Nanobody design against an activator of Hsp90 ATPase homolog 1-like protein

The target is an activator of Hsp90 ATPase homolog 1-like protein from Chitinophaga.

Target sequence: MSTPGKTTGHTASQGWEIGVRRTFALSPAAAWETLFSQPILGIWLDNEANIAFQKGDTYTTASGITVTVTSVTEVKVIRMKWQQKGQADTSTLQIRVIPAKDKTTISFHHEWLANGAERESMKTYWTHVLDAIGHTLKG

Starting nanobody, numbered sequentially along the chain: QVQLVESGGGLVQVGGSLRLSCVVSGSVSELGPMGWYRQAPGKRREMVADISSSGSPYYAGSVKGRFTISRDNAKKTSYLQMNNVKPEDTGVYYCRLFSYYTYWGQGTQVTVSS

Computed backbone of the complex, before any changes:
């Protein structure tokens, strides 16, 4: 039973938000390298992506998603503005690789989403992305 | 066809040393991170070490300080130098390559005896 007056996935500091994560058997550096290389880059962004992922870089996918990198700490965290085609509002995507003993957790966290419906849509999207990443890494 | 071929496995005494090699044969679109994994009987395959395409190594806690991973990109080869081996190092050692596809070798047996 939910707590009265509280909206799941909505916070004052991050707005509507969702995070999904999964742990994989490879190092943080290997996870980072594969996340920003094909084919995994094509799973979460675009098969045609031509972006170096440095602060200020921008890229628009074939489907109309525009990302702008706002900060990056190599092999730790990258943050980018994320704007879907036809939407005025911009959300923030954060991707992290987190050491977990002898494994690495890959985390997608999406903040400042427009509403609860978009939150649920992005939860489904990032969960599917993690499933596909897992299949690719297994070989 | 791409193949990963391990060599250098065998019998080694406790406290001894062994060097494993993994050669990538065939055409790969890129030579990404390479790794070594091991599986003891009745256990899950676990990461031992991996190394990024630029040469940054990473080690499981159980082998850190005893094992060294390296690579020679010109030869499409990764190496695992196993020093001061322990009984718990016994298992089948598999190499792994992250290219466009993920590839695994067939494995090489390492047996640590007293």
């Amino acid at each position: 039973m939910s707590t009265p007056g509280k909206t799941t996935g909505h916070t004052a500091s991050q707005g509507w938000e969702i995070g999904v994560r999964r742990t994989f058997a490879l190092s943080p550096a290997a996870a980072w390298e594969t996340l920003f290389s094909q084919p995994i880059l094509g799973i979460w962004l675009d098969n045609e992506a031509n972006i170096a992922f440095q602060k200020g870089d921008t890229y628009t996918t074939a489907s109309g998603i525009t990302v702008t990198v706002t900060s990056v700490t190599e092999v730790k965290v990258i943050r980018m503005k994320w704007q879907q085609k036809g939407q005025a509002d911009t959300s923030t995507l954060q991707i992290r690789v987190i050491p977990a003993k002898d494994k690495t957790t890959i985390s997608f966290h999406h903040e400042w989403l427009a509403n609860g419906a978009e939150r649920e849509s992005m939860k489904t999207y990032w969960t599917h992305v993690l499933d596909a990443i897992g299949h690719t890494l297994k070989g | 066809q791409v193949q990963l071929v391990e060599s250098g496995g065998g019998l080694v005494q406790v406290g001894g040393s062994l060097r494993l090699s993994c050669v990538v044969s065939g055409s790969v679109s890129e030579l990404g991170p390479m790794g070594w994994y091991r599986q003891a009987p009745g256990k899950r395959r676990e990461m031992v070490a991996d190394i990024s395409s630029s040469g940054s190594p990473y080690y499981a806690g159980s082998v850190k300080g005893r094992f060294t991973i390296s690579r020679d990109n010109a030869k499409k080869t990764s190496y695992l130098q196993m020093n001061n081996v322990k009984p718990e190092d016994t298992g089948v050692y598999y190499c792994r390559l992250f290219s466009y596809y993920t590839y695994w070798g067939q494995g090489t047996q390492v047996t640590v005896s007293s």

All structures and changes in binding described here are computed, and none has been checked by experiment.

1. It would seem from the prediction that Y58W raises affinity. In CDR2, the tyrosine rests against target S27 and P28 and hydrogen-bonds to the target's K101 backbone. Tryptophan gives up that bond but keeps the packing, and its broader ring presumably more than compensates. This mutant becomes the current lead.

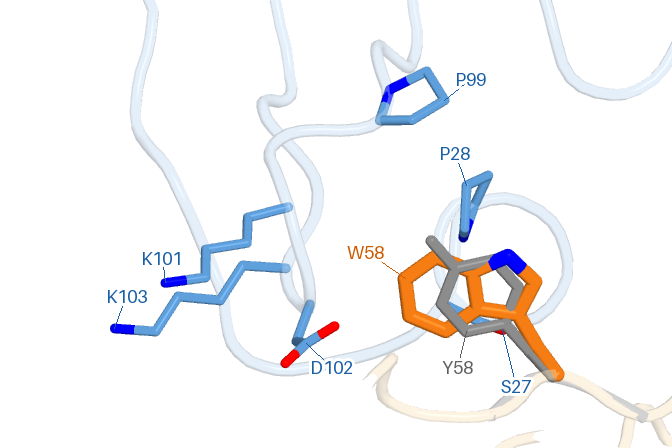
Y58W near target S27, P28 and K101, with the old side chain gray, the new one orange and target residues blue. Dashes in these pictures mark polar contacts in a single prediction; only those that persist from model to model count as bonds in the text.

2. Predicted binding after W58H is far worse than that of the current lead. Histidine still meets target S27 but trades P28 for A29. A smaller, more polar ring probably covers this surface less well, and we keep tryptophan.

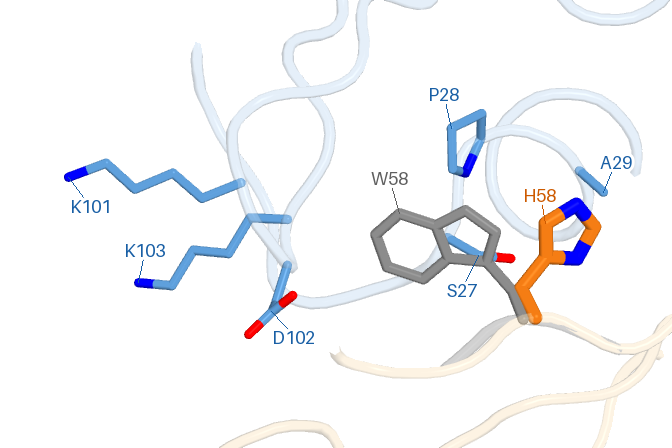
W58H beside target S27, P28 and A29.

3. Carrying W58Y+Y100D, the binder is predicted to bind worse than the current lead. Tyrosine recovers its bond to target K101, while in CDR3 the aspartate only grazes target P39, where a ring had lain against Q38 and P39. We already expect the reversion to cost something, so the aspartate's share is unclear.

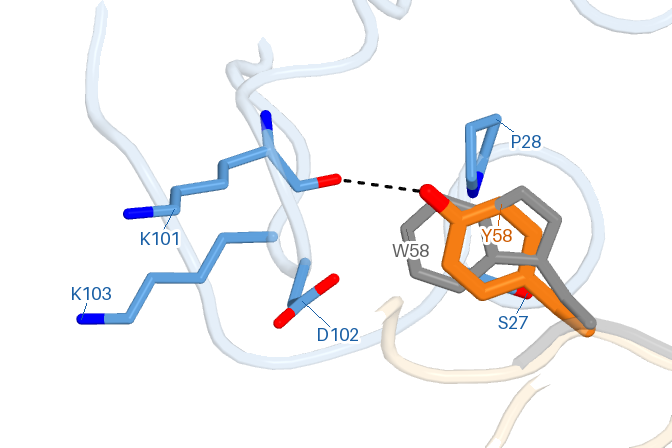
W58Y with target S27, P28 and K101.

4. Predicted affinity for the T102D mutant goes down. This CDR3 threonine hydrogen-bonds to the backbone of target T136 and L137 and packs against L137 and G139. Aspartate only skims that stretch, and binder W104 loses its bond to the target's K138 backbone. Those losses plausibly explain the drop, and the lead stands.

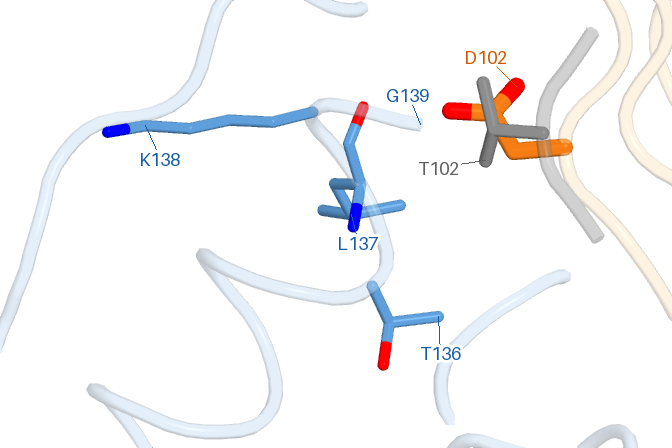
T102D alongside target residues T136 to G139.

5. The computed consequence of S99E is greatly weakened binding. The CDR3 serine just brushes target P39, and glutamate does little more with Q38 and P39. The contacts don't explain so large a loss, though the loop may accommodate a longer side chain poorly.

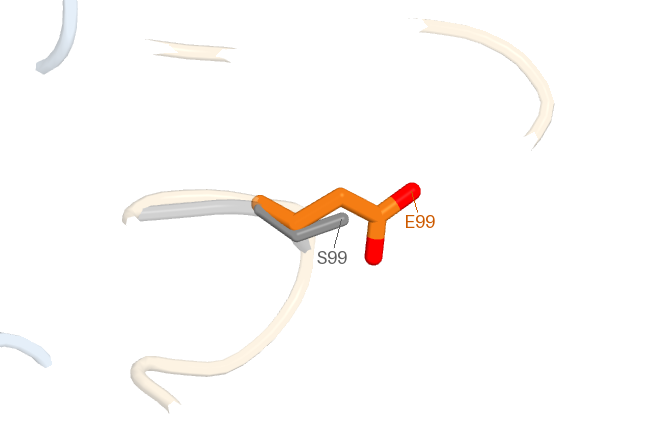
S99E, with no target residue near enough to be drawn.

6. W58L+R96S would seem to leave predicted affinity much lower. It removes both the ring lying on target S27 and P28 and the CDR3 arginine that bonds to the backbone of target A25 and L137. Serine is probably too short to reach those groups, but the mutant has no reliable placement on the target, and we cannot divide the blame.

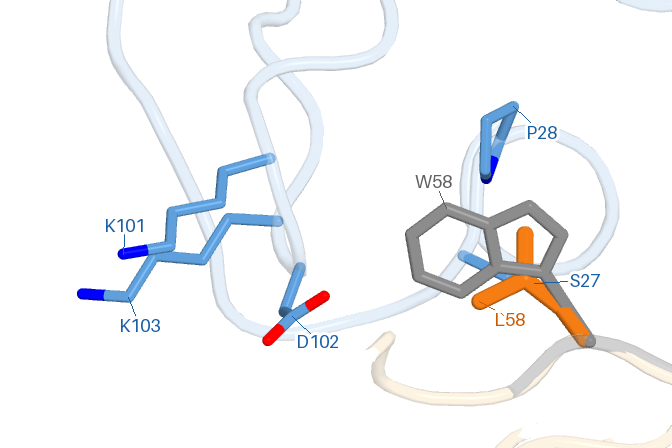
W58L on the lead's pose, near target S27 and P28.

7. Modelled binding after D50N+S52A falls far below that of the current lead. In CDR2, D50 hydrogen-bonds to both the backbone and side chain of target S27, while S52 lies at the fringe of target A29 and E33. Asparagine swaps an acceptor oxygen for a donor group, which could spoil the S27 pairing. With two replacements and an uncertain complex, that remains a guess.

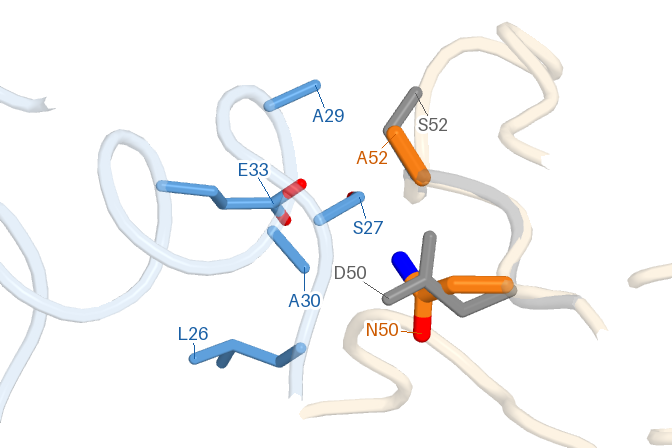
D50N+S52A on the lead's pose, near target S27, A29 and E33.

8. With W58V alone, the binder is expected to bind far worse than the current lead, and no convincing complex emerges. A short, branched side chain presumably cannot span target S27 and P28. Taken with the other mutants here, this suggests that position 58 needs a broad aromatic face.

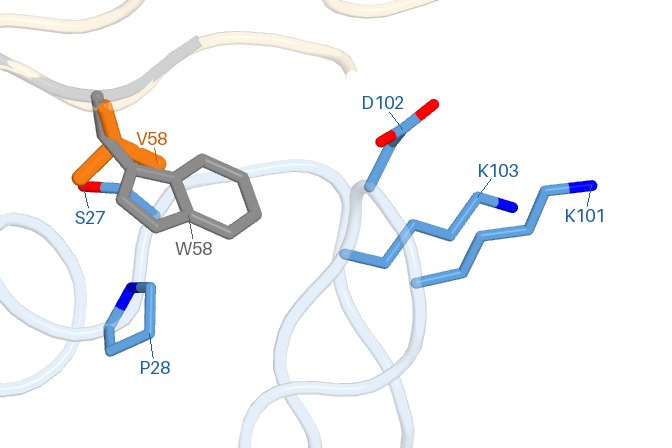
W58V on the lead's pose, beside target S27 and P28.

9. Predicted affinity drops for F98Y. Both rings at this CDR3 position nestle against target L26, T34 and L137, so the contacts alone give no explanation. The added hydroxyl may be costly to bury between the leucines, and phenylalanine stays in the lead.

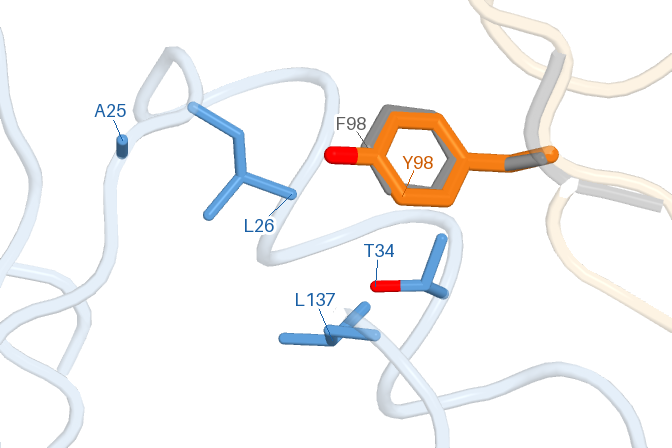
F98Y among target L26, T34 and L137.

10. The modelled effect of D50Y is severely weakened binding, with no dependable pose. Tyrosine removes the compact carboxylate that bonds to target S27 and probably crowds the site as well. Here the loss traces to position 50 alone.

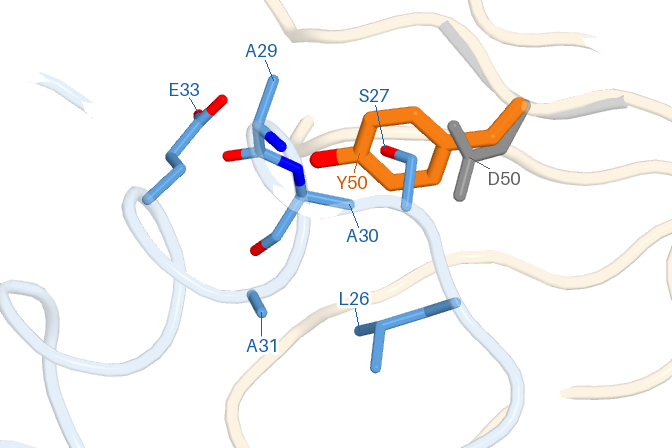
D50Y on the lead's pose, near target L26, S27 and A30.

11. By the prediction, Y100G+T102L leaves affinity far lower. Glycine removes the ring from target Q38 and P39 and may loosen CDR3, while leucine has no hydroxyl to offer the backbone of target T136 and L137. The binding mode becomes uncertain, and either replacement could be responsible.

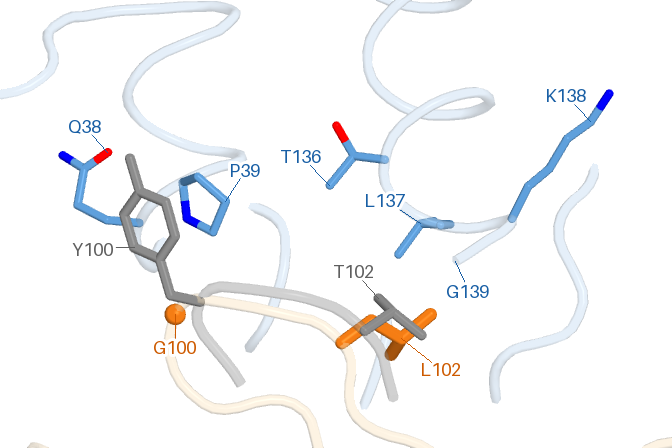
Y100G+T102L with target Q38, P39 and T136 to G139.

12. Computed binding after S52T+T102D is better than that of the current lead. Threonine's extra methyl lets position 52 pack against target A29, which serine hardly reached. Binder D102 gives up the bonds to target T136 and L137 for one to the K138 backbone, a contact that binder W104 loses. Elsewhere, binder M47 gains target A25, while W58 leaves target P28 and F98 leaves target T34. Since T102D alone was unfavorable on the same background, S52T appears to make the difference, perhaps by reseating the binder. Both replacements enter the lead.

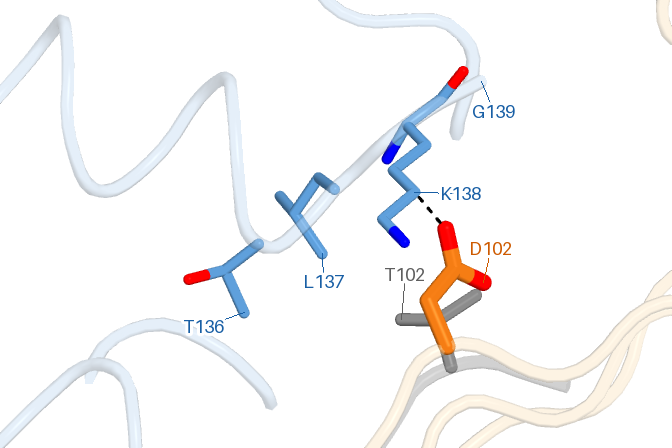
T102D next to target T136, L137, K138 and G139.

13. Carrying D50G+R96E, the binder is predicted to bind far worse than the current lead. Glycine has no side chain to bond to target S27, and glutamate cannot donate a hydrogen bond to the target's A25 backbone as arginine does. The mutant cannot be placed with confidence, and the two effects are inseparable.

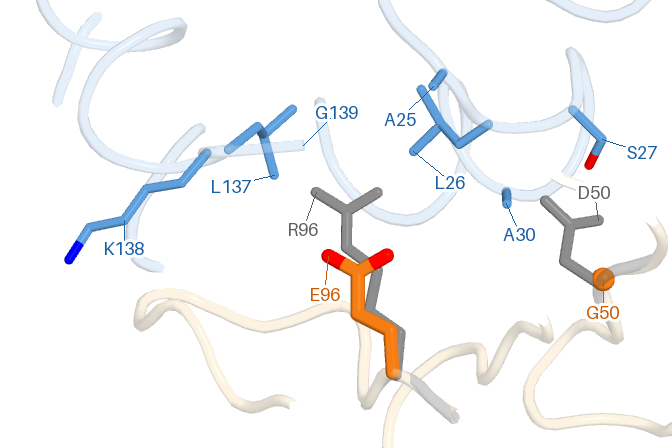
D50G+R96E on the lead's pose, near target A25, L26 and S27.

14. Predicted affinity for the F98L+Y100D mutant goes up. Leucine keeps the hydrophobic contact with target L26 but lets go of L137, and aspartate only grazes target P39, where tyrosine had packed. Thinner contacts don't account for a gain, and neither replacement was tried alone. We carry both forward.

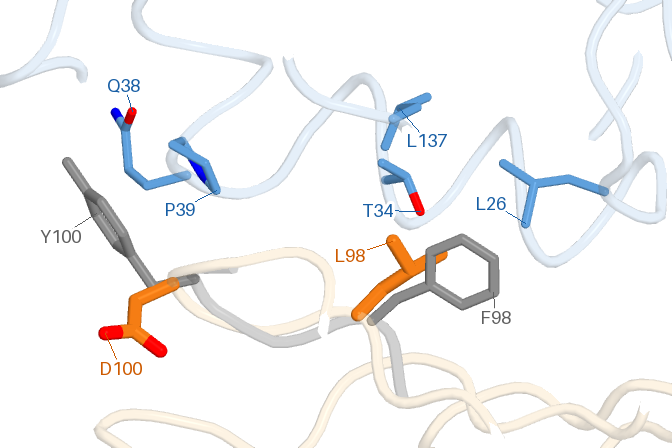
F98L+Y100D with target L26, P39 and L137.

15. The predicted consequence of T52N+S99Q is much weaker binding. Asparagine still sits against target A29, and glutamine, like serine, stays at the edge of target Q38 and P39, so the contacts reveal little. The result echoes S99E, another longer side chain at 99, but losing threonine's methyl may matter too.

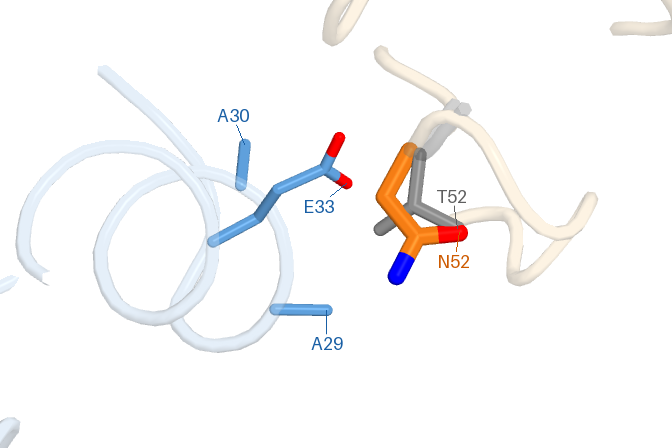
T52N near target A29, A30 and E33.

16. G32N+Y101H would seem to lower computed affinity sharply. In CDR1, asparagine adds only a glancing contact with target S37 to the existing one with E33. In CDR3, Y101 both packs against and hydrogen-bonds to target K138, whereas histidine holds no lasting contact. Binder W58 regains target P28, but M47 loses target A25 and L98 loses target L26. The lost grip on K138 is a plausible cause, though replacing glycine could also disturb CDR1. The lead is unchanged.

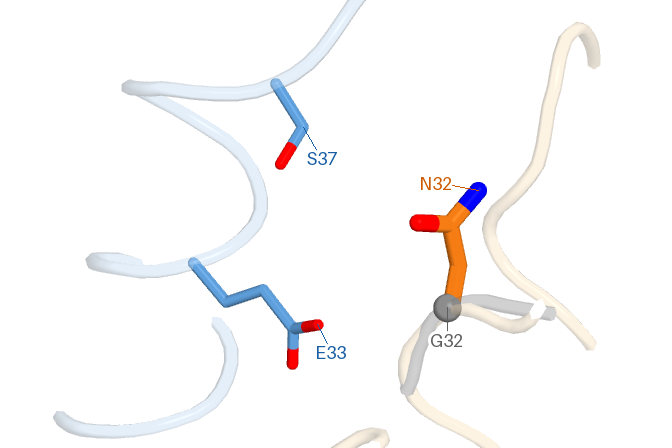
G32N beside target E33 and S37.

The best design is mutant 14, which carries S52T+Y58W+F98L+Y100D+T102D. It has a confidently modelled interface and is predicted to bind far better than the starting nanobody.

Final sequence: QVQLVESGGGLVQVGGSLRLSCVVSGSVSELGPMGWYRQAPGKRREMVADITSSGSPWYAGSVKGRFTISRDNAKKTSYLQMNNVKPEDTGVYYCRLLSDYDYWGQGTQVTVSS

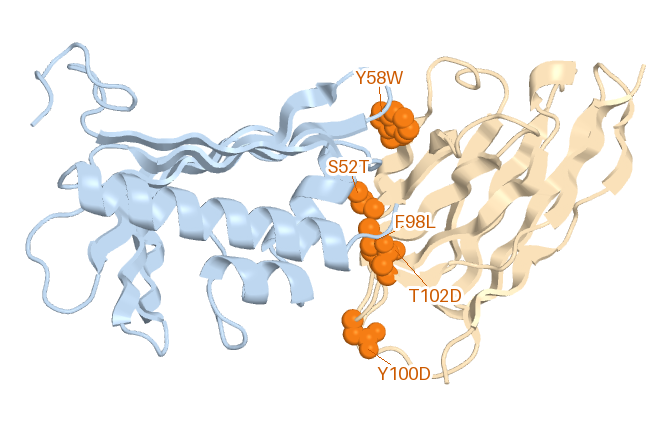
The final complex, with the target pale blue, the binder pale orange and side chains that differ from the start as orange spheres.

The predictions favor a binder that grips the target's A25 to S27 loop, the adjoining helix and the tail around K138. The clearest preferences are for a compact carboxylate at binder position 50, bonding to target S27, and tryptophan at 58, lying against target S27 and D102. Binder Y37 and R96 bond to the target's A25 backbone, with M47 and L98 providing nonpolar cover for target L26. Along the helix, binder T52 meets target A29, P33 rests on target A30 and E33, and S53 bonds to E33. Binder A60 and G61 engage target D102, while binder Y101 and D102 hold target K138. Several of these positions were never varied, and the support for T52, L98, R96, Y101 and the two CDR3 aspartates comes only from paired replacements.

The predictions argue against a smaller side chain at binder position 58, a bulky ring at 50, tyrosine at 98, glutamate and possibly other long side chains at 99, and aspartate at 102 without threonine at 52.